# Reviewing minibinder mutations against a Flavobacterium uracil DNA glycosylase superfamily protein

The target is a Flavobacterium protein of the uracil DNA glycosylase superfamily, and the sequence used may represent just one of its domains.

Target sequence: MENSYNEIKIEIQEFLAEIEKDEDLSKILDKYYKGIQVFLSRLIYKPKFMFIGINPGAGFYNYEGKRVKRLSPLERMEYVGQDYKLAIETRELLRLAGIPNSELNNSVKTNYYFLSTTNANDLFSLLSHLKKHKVYYKSKKWINKLIDIIEPEFIICEGKTVFDKLTKDRDCKVSEIDNVYYAEIGKIKVIGYKRIFSNILQKEKVAKVLKEKLSVKL

The starting design is a minibinder of 89 residues: SRANQYLAIIQLLIRRAKMTDKEADAIYKAFAKLTGASIDDDDDNNGGGKSPADKVSDDSLDKVLAVIKAVAKKFGVSFDDLAEAVAKQ

Computed backbone of the complex, before any changes:
Amino acid sequence: MENSYNEIKIEIQEFLAEIEKDEDLSKILDKYYKGIQVFLSRLIYKPKFMFIGINPGAGFYNYEGKRVKRLSPLERMEYVGQDYKLAIETRELLRLAGIPNSELNNSVKTNYYFLSTTNANDLFSLLSHLKKHKVYYKSKKWINKLIDIIEPEFIICEGKTVFDKLTKDRDCKVSEIDNVYYAEIGKIKVIGYKRIFSNILQKEKVAKVLKEKLSVKL
Amino acid sequence: SRANQYLAIIQLLIRRAKMTDKEADAIYKAFAKLTGASIDDDDDNNGGGKSPADKVSDDSLDKVLAVIKAVAKKFGVSFDDLAEAVAKQ
Repeated sequence: MENSYNEIKIEIQEFLAEIEKDEDLSKILDKYYKGIQVFLSRLIYKPKFMFIGINPGAGFYNYEGKRVKRLSPLERMEYVGQDYKLAIETRELLRLAGIPNSELNNSVKTNYYFLSTTNANDLFSLLSHLKKHKVYYKSKKWINKLIDIIEPEFIICEGKTVFDKLTKDRDCKVSEIDNVYYAEIGKIKVIGYKRIFSNILQKEKVAKVLKEKLSVKL
Repeated sequence: SRANQYLAIIQLLIRRAKMTDKEADAIYKAFAKLTGASIDDDDDNNGGGKSPADKVSDDSLDKVLAVIKAVAKKFGVSFDDLAEAVAKQ
């Protein structure tokens, strides 16, 4: 698994070198690009949960005043020990679903796009300028390869946008009940929720569906 | 923050009024528009400083409050009861 990720890591490094050398992007990168982070967790084979958001926040840039480049897994899953809103909301979601904290620490967390920005509007502004460097194609390729090498039981999409991107152009049936989205991609169960200011909307319902689908043995 | 409190009130209102998904989505969209939030946008790990919710202007939040009160009245739900219930959480 780590060797297969090293191939992806090399492609990401080449992409970063390519955009950082592009003089036409200098002002755009200064405005929007706050760093890159692939994992906010450990890298574990066949985890129960893989969390996928849209992109990393600007936390290190806002705190340290410089870009961070984190292409390697962490020693600890960020949601276990961090106090930002989505981390707190995620711990509460799993608690409501009856899932122990040890399972959270054995989960993988990544994002569909690895580029850190202040918000999603800035992300999509940045991505539009990176189109000549094939950022949309490369990001889709990388996240699909990560899913293939990790082989999670469940993917938890941290937003409807991610859920739609992962299920688009797939041979899967999508269902929606009370703003909770569900699909099965092969043997992988995929759940998605909506959020506003990192509050998980319908959190109790999301937890109920998560608990229900976990109890169904495959 | 006031933004997070008002969102909690909205979610409780949706439950007590037994709103449909379409009615709930309309209120969430109004909240996001008035506060500048994007649905599924956040500052997940923005260094423990000010979150986007903390940056919402008082003028925007006053408009959110007016919308919440109007919707609560329309569905026959007491705003004061919602606010009290959220404050006890």

All structures and outcomes here are computed, so a change in binding is a prediction and never a measurement.

The site centers on the target's stretch from K194 to Q202. It presents the hydrophobic side chains of I196, F197 and L201, with the basic K194 and R195 at one end. D178 and N179 form a polar edge, and G59, Y84 and the region around K160 extend the surface.

The binder meets this site with its first two helices and the loop that follows. Helix 1 runs past the target's N199 and Q202, while helix 2 reaches from D178 to F197. The loop carries a run of aspartates, D40 to D44, near the target's R195. Each candidate is a single mutation of the current lead, which at first is the starting design.

## A37W

A37W, in the binder's loop, is strongly disfavored by the calculation. Alanine rests against the target's F197, and tryptophan touches the same ring without finding another partner. Elsewhere, binder D25 loses its hydrogen bond to target N179, and binder N45 loses its contacts with target G59 and Y84. These scattered losses suggest that making room for the indole shifts the binder on the site.

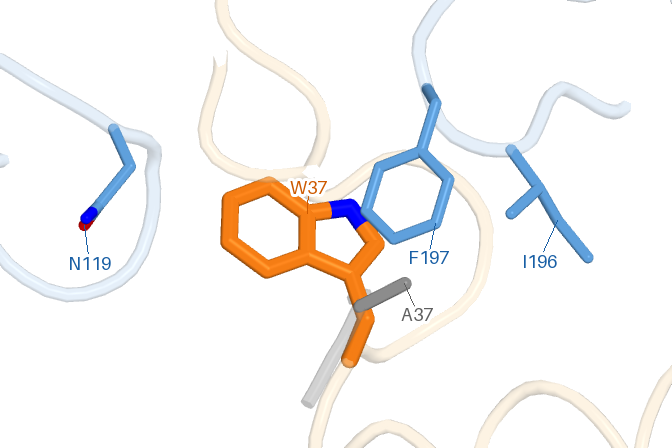
A37W is shown with target N119, I196 and F197, with the old side chain in gray, the new one in orange and the target's residues in blue. These views use one predicted model apiece and draw its polar contacts as dashes; the text goes by what most predictions agree on, which may be fewer bonds.

## F31L

With F31L in helix 2, the modelled interaction gets weaker. Phenylalanine spans the target's I196 and F197, whereas leucine reaches only I196. In the loop, binder D42 also lets go of target S198, and binder N45 loses its backbone hydrogen bond to target G59. Leucine is still hydrophobic, so the likely shortfall is the reach and flat face of the ring.

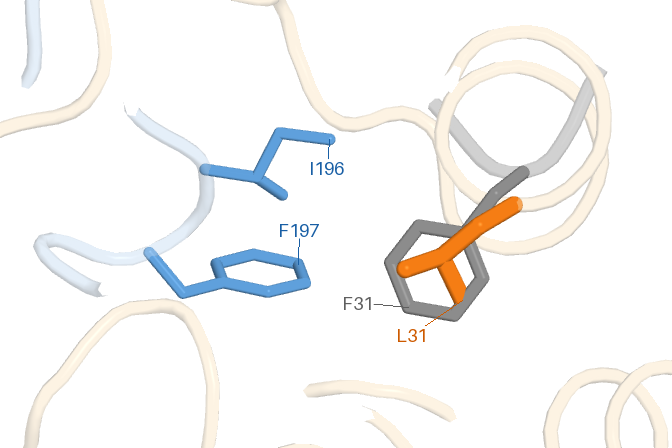
F31L is shown beside the target's I196 and F197.

## Y28F

The calculation favors Y28F, also in helix 2. Tyrosine lies against the target's I196 and L201, while phenylalanine in this model lies against L201 and Q202. Nearby, binder Q11 gains a hydrogen bond to the backbone of target I200, binder R15 meets target E204, and binder D21 meets target N179.

The tyrosine hydroxyl has no hydrogen bond to the target, and an unpaired polar group is costly to bury. Removing it plausibly lets both helices settle closer. This candidate becomes the current lead.

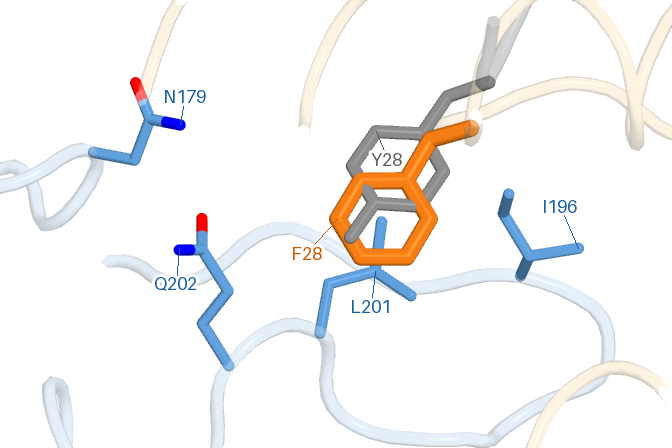
Y28F is shown among the target's N179, I196, L201 and Q202.

## N46V

N46V, in the loop, leaves the modelled interaction about the same. Asparagine touches the target's L40 and Y84 and forms a backbone-to-backbone hydrogen bond with G59. Valine keeps Y84 and pairs its backbone with F60 instead. Main-chain bonding does not require an amide side chain, which may explain the tolerance. The current lead keeps N46.

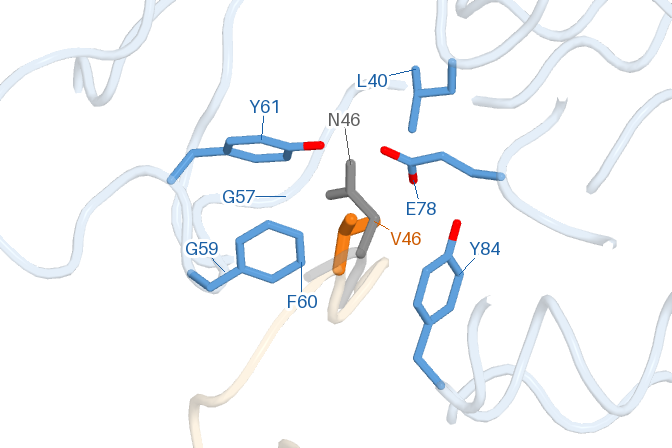
N46V is shown with the target's L40, G59, F60 and Y84.

## A24H

A24H, in helix 2, is disfavored by the calculation. Alanine only grazes the target's Q202, and histidine adds no more than a faint contact with N179. Binder D21, a turn away, loses its contact with target N179 and its salt bridge to K205, and comes close to the like-charged E176. Binder Q11 also loses its bond to the backbone of target I200. The larger side chain appears to unsettle its neighbors while offering little itself.

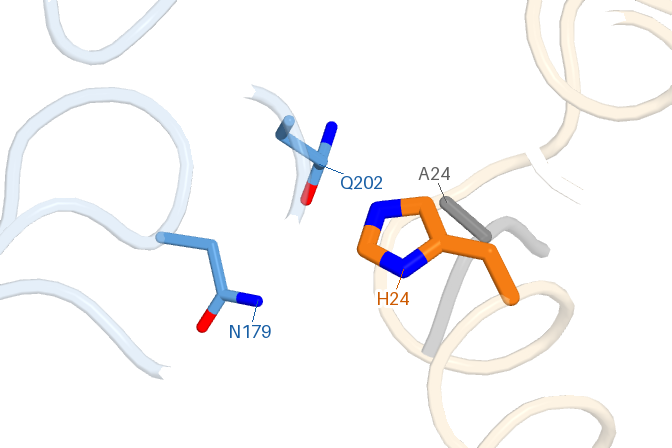
A24H is shown near the target's N179 and Q202.

## Q11R

The modelled interaction gets much weaker with Q11R in helix 1. Glutamine hydrogen-bonds to the backbone of the target's I200 and Q202 and rests against L201. Arginine trades these contacts for a hydrogen bond to N199 and brings its positive charge near the target's K85 and K203. Binder F28 also loses touch with target Q202. Both the lost backbone bonds and charge repulsion probably contribute.

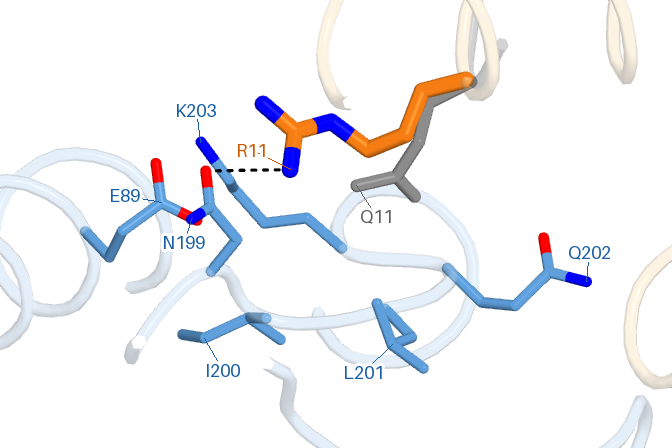
Q11R is shown with the target's N199, I200, L201, Q202 and K203.

## Q11V

Q11V is strongly disfavored by the calculation. Valine is too short to follow glutamine, has no side-chain group for hydrogen bonding, and keeps no lasting contact with the target. Binder R15, F28 and D42 also lose contacts with target E204, Q202 and R195, respectively. Since an uncharged replacement also fares badly, the simplest reading of both mutations is that the glutamine amide anchors helix 1 to the target's backbone.

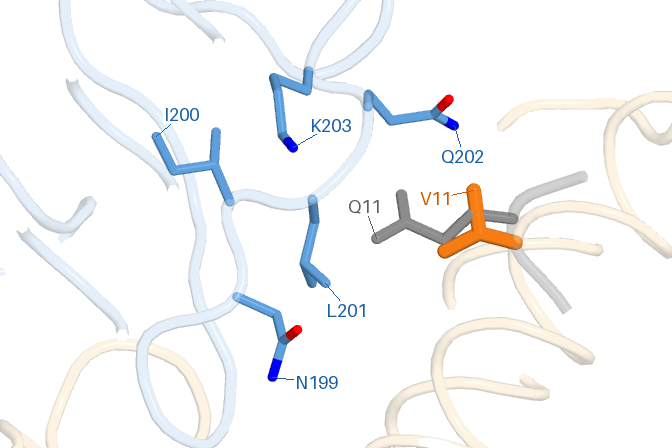
Q11V is shown against the target's stretch from N199 to K203.

## I39V

The calculation is essentially indifferent to I39V in the loop. Isoleucine touches the target's K194 and I196, and the shorter valine retains only I196. Binder D42 also loses some packing against target R195. A branched hydrophobic side chain that reaches I196 seems sufficient here. The current lead keeps I39.

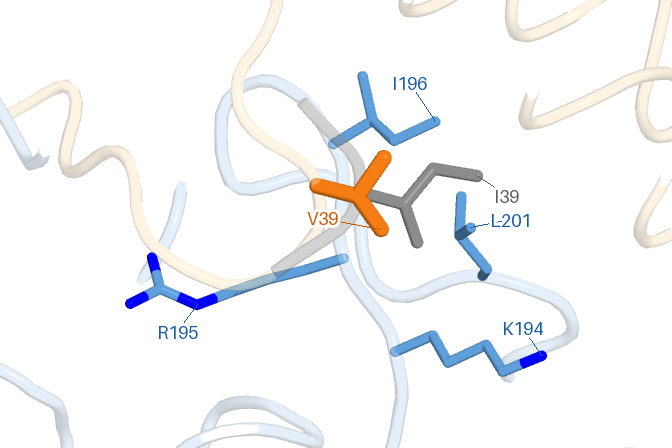
I39V is shown with the target's K194, R195, I196 and L201.

## N45I

N45I makes no appreciable difference to the modelled interaction. In the current lead, this loop asparagine only brushes the target's G59 and Y84, and isoleucine does the same while also skimming T118. Binder Q11 loses its bond to the backbone of target I200 without evident cost. Position 45 seems too loosely engaged for this change in polarity to matter, and the mutation is not carried forward.

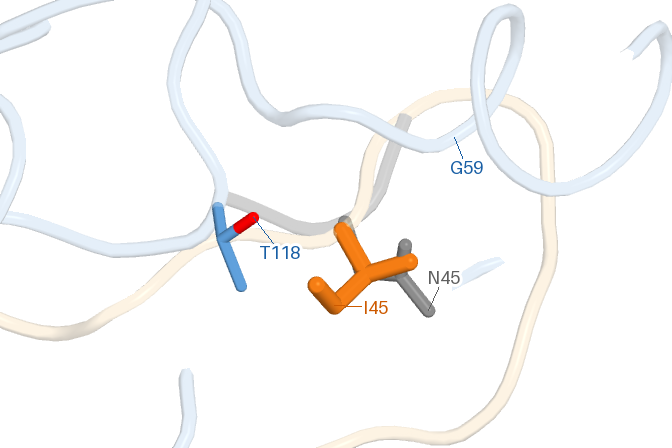
N45I is shown near the target's G59 and T118.

## D21N

With D21N in helix 2, the modelled interaction gets stronger. Aspartate forms a salt bridge with the target's K205, but it also sits against the negatively charged D178. Asparagine hydrogen-bonds to both residues and keeps the contact with N179. Binder Q11 loses its bond to the backbone of target I200.

An amide is about the size of a carboxylate, but it is neutral and can both donate and accept hydrogen bonds. That suits a spot between an acid and a base, and relief of repulsion probably outweighs the lost salt bridge. This candidate, carrying Y28F and D21N, becomes the current lead.

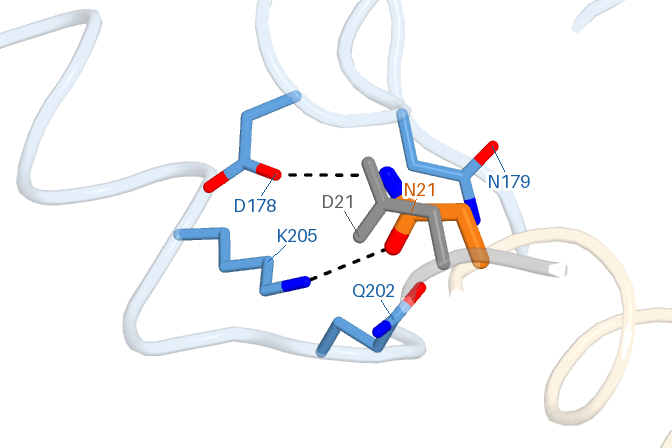
D21N is shown among the target's D178, N179, Q202 and K205.

## D42E

D42E, in the acidic loop, comes out roughly level in the calculation. Aspartate forms a salt bridge with the target's R195, touches I196 and F197, and hydrogen-bonds to the backbone of F197 and S198. Glutamate makes only glancing contact with R195 and S198.

Binder Q11 regains its bond to target I200 and binder D44 meets target Y84, which may compensate in part. Still, the contacts do not readily explain why so large a local loss costs so little. The current lead keeps D42.

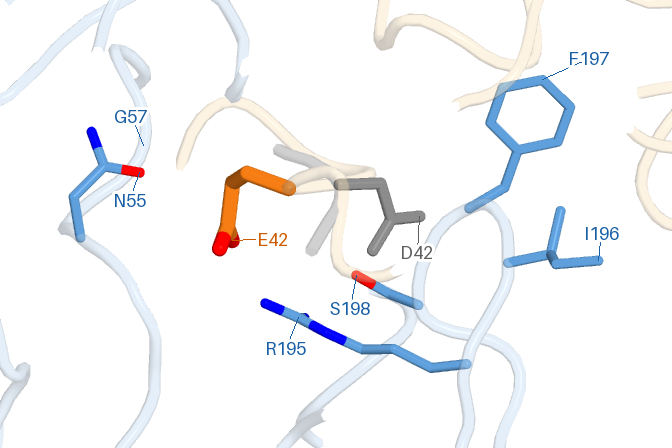
D42E is shown with the target's R195, I196, F197 and S198.

## R15H

The calculation disfavors R15H in helix 1. Arginine lies along the target's E204 and forms a salt bridge with it. Histidine, shorter and mostly uncharged at neutral pH, makes no persistent target contact. Binder N21 also loses its hydrogen bond to target D178, and binder N46 its backbone bond to target G59. The missing charge pair is the most direct explanation.

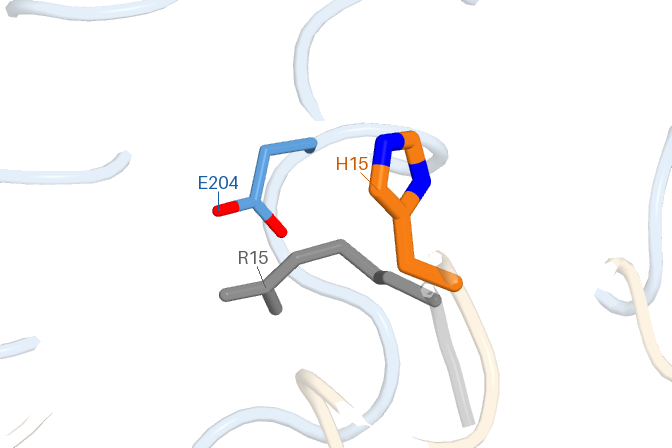
R15H is shown opposite the target's E204.

## F28W

F28W makes the modelled interaction much weaker. In the current lead, phenylalanine contacts the target's I196, L201 and Q202, and tryptophan keeps I196 and L201 but loses Q202. Binder N21 loses its hydrogen bonds to target D178 and K205. New contacts from binder L7 to target F197 and from binder D44 to target Y84 do not make up the difference.

Taken with the tyrosine comparison, this suggests a snug, nonpolar space that fits a plain phenyl ring better than a larger or more polar one.

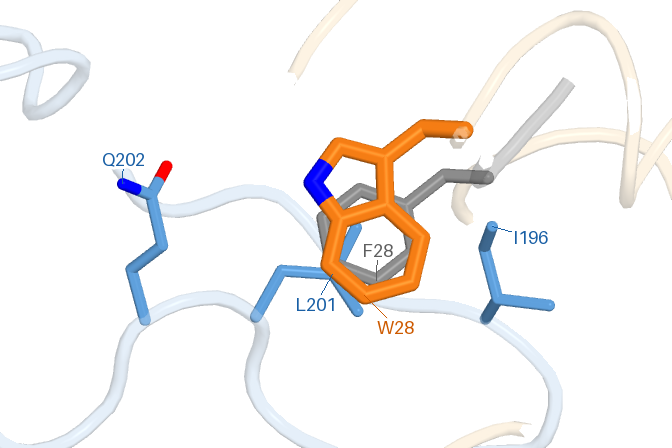
F28W is shown with the target's I196, L201 and Q202.

## A24L

A24L is disfavored by the calculation. Leucine makes only marginal contact with the target's N179 and Q202, where alanine just skims Q202. Binder N21 loses its contacts with target D178, N179 and K205, although binder Q11 gains the bond to target I200 and binder I39 reaches target K194. Leucine and histidine differ in chemistry, yet both disturb position 21, so bulk at position 24 is the likely problem.

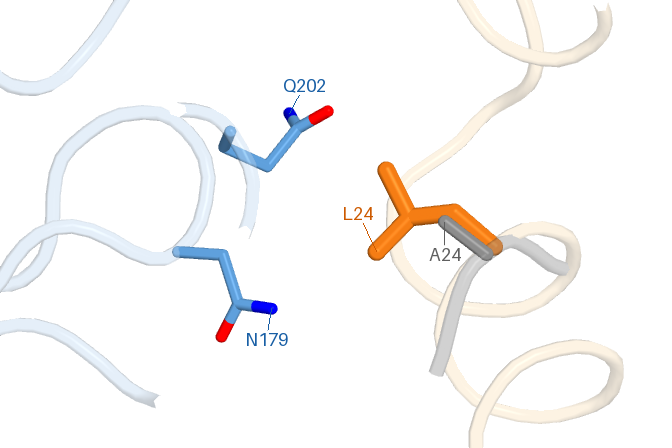
A24L is shown near the target's N179 and Q202.

## A3G

The modelled interaction is little changed by A3G, near the start of helix 1. The alanine methyl touches the target's F197, and glycine gives up that contact. Binder N46 also loses its backbone bond to target G59. With several other binder residues around F197, this methyl appears dispensable. The current lead keeps A3.

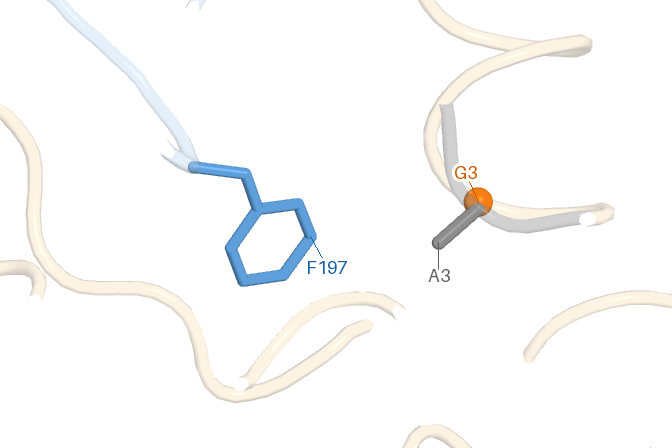
A3G is shown beside the target's F197.

## P52L

P52L is neither favored nor disfavored by the calculation. Proline and leucine both offer a nonpolar surface to the target's F197 from this loop position. The backbone bond to target G59 passes from binder N46 to N45. The packing seems not to depend on proline's rigid ring, and the current lead is unchanged.

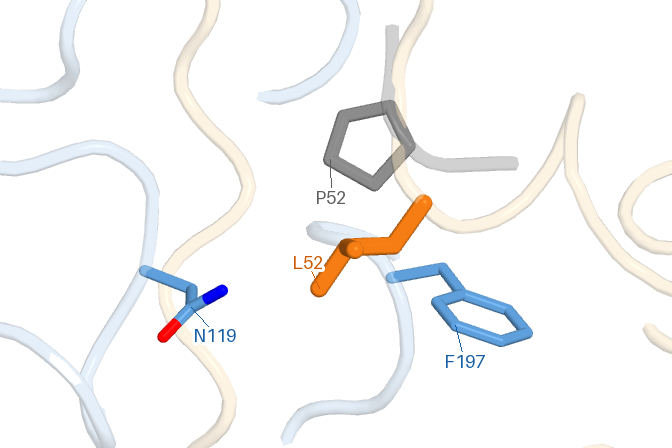
P52L is shown with the target's N119 and F197.

## L7I

With L7I in helix 1, the modelled interaction holds about steady. Leucine contacts the target's I196, N199 and L201, while isoleucine contacts F197 and N199. Binder Q11 gains the bond to target I200, and binder N46 loses the one to target G59. The isomers seem to cover different parts of the same hydrophobic patch to similar effect. L7 stays.

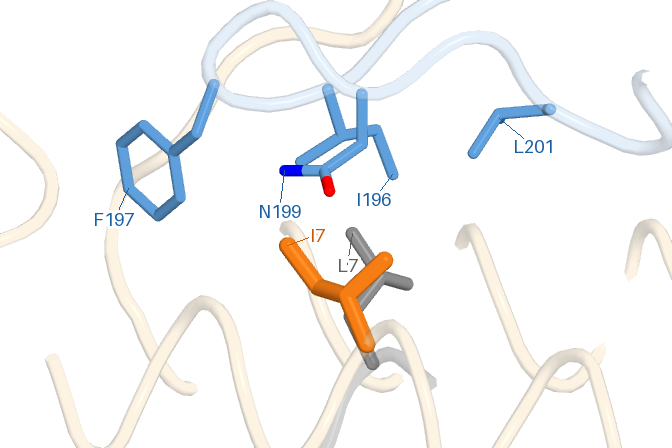
L7I is shown among the target's I196, F197, N199 and L201.

## D43H

The calculation finds little to choose between D43H and the current lead. This loop aspartate touches the target's N119 and makes a backbone hydrogen bond to S198, while histidine lies against G57 instead. Binder N46 loses its backbone bond to target G59. D43 has no salt bridge to give up, which may be why its charge is expendable. The mutation is not adopted.

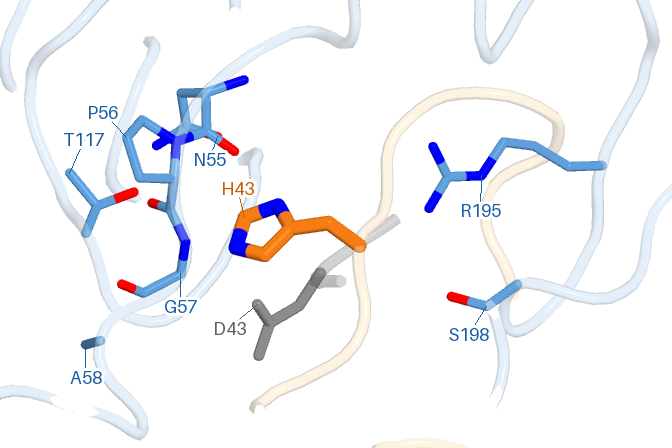
D43H is shown with the target's N55, G57, R195 and S198.

## The final design

The best design overall carries Y28F and D21N. The calculation favors it over the start by a large margin, and its interface is predicted with confidence.

Final sequence: SRANQYLAIIQLLIRRAKMTNKEADAIFKAFAKLTGASIDDDDDNNGGGKSPADKVSDDSLDKVLAVIKAVAKKFGVSFDDLAEAVAKQ

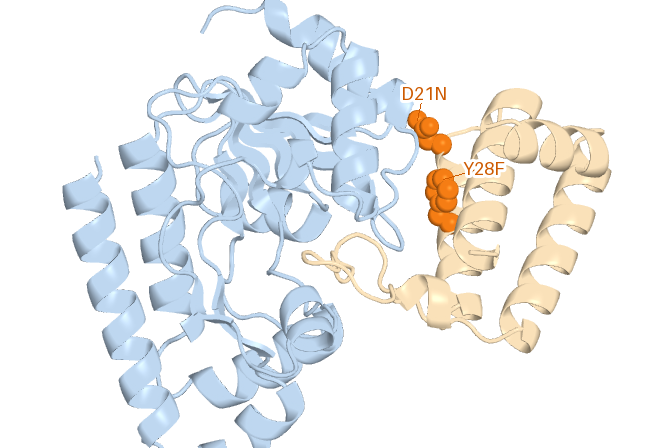
The whole final complex is shown with the target in pale blue, the binder in pale orange and the side chains that differ from the start as orange spheres.

## What this target wants from a binder

The predictions favor well-fitted hydrophobic cover over the target's I196, F197 and L201. Phenylalanine does best at binder position 28, ahead of tyrosine and tryptophan, and it outperforms leucine at position 31. Alanine is preferred to the bulky replacements tried at positions 24 and 37, which add little contact and appear to disturb interactions elsewhere.

Around that patch, the predictions favor polar side chains matched to their partners. Binder position 11 wants glutamine for the target's backbone at Q202, and both arginine and valine are to be avoided there. Position 15 wants the reach and charge of arginine opposite target E204. Position 21 wants a neutral amide between target D178 and K205, in preference to an acid.

In the final model, binder D25 also pairs with target K194, and binder D42 and D44 with target R195, though no candidate tests removing these charges. The substitutions tried at binder positions 3, 7, 39, 42, 43, 45, 46 and 52 leave predicted binding about the same, so these positions appear to offer the most freedom.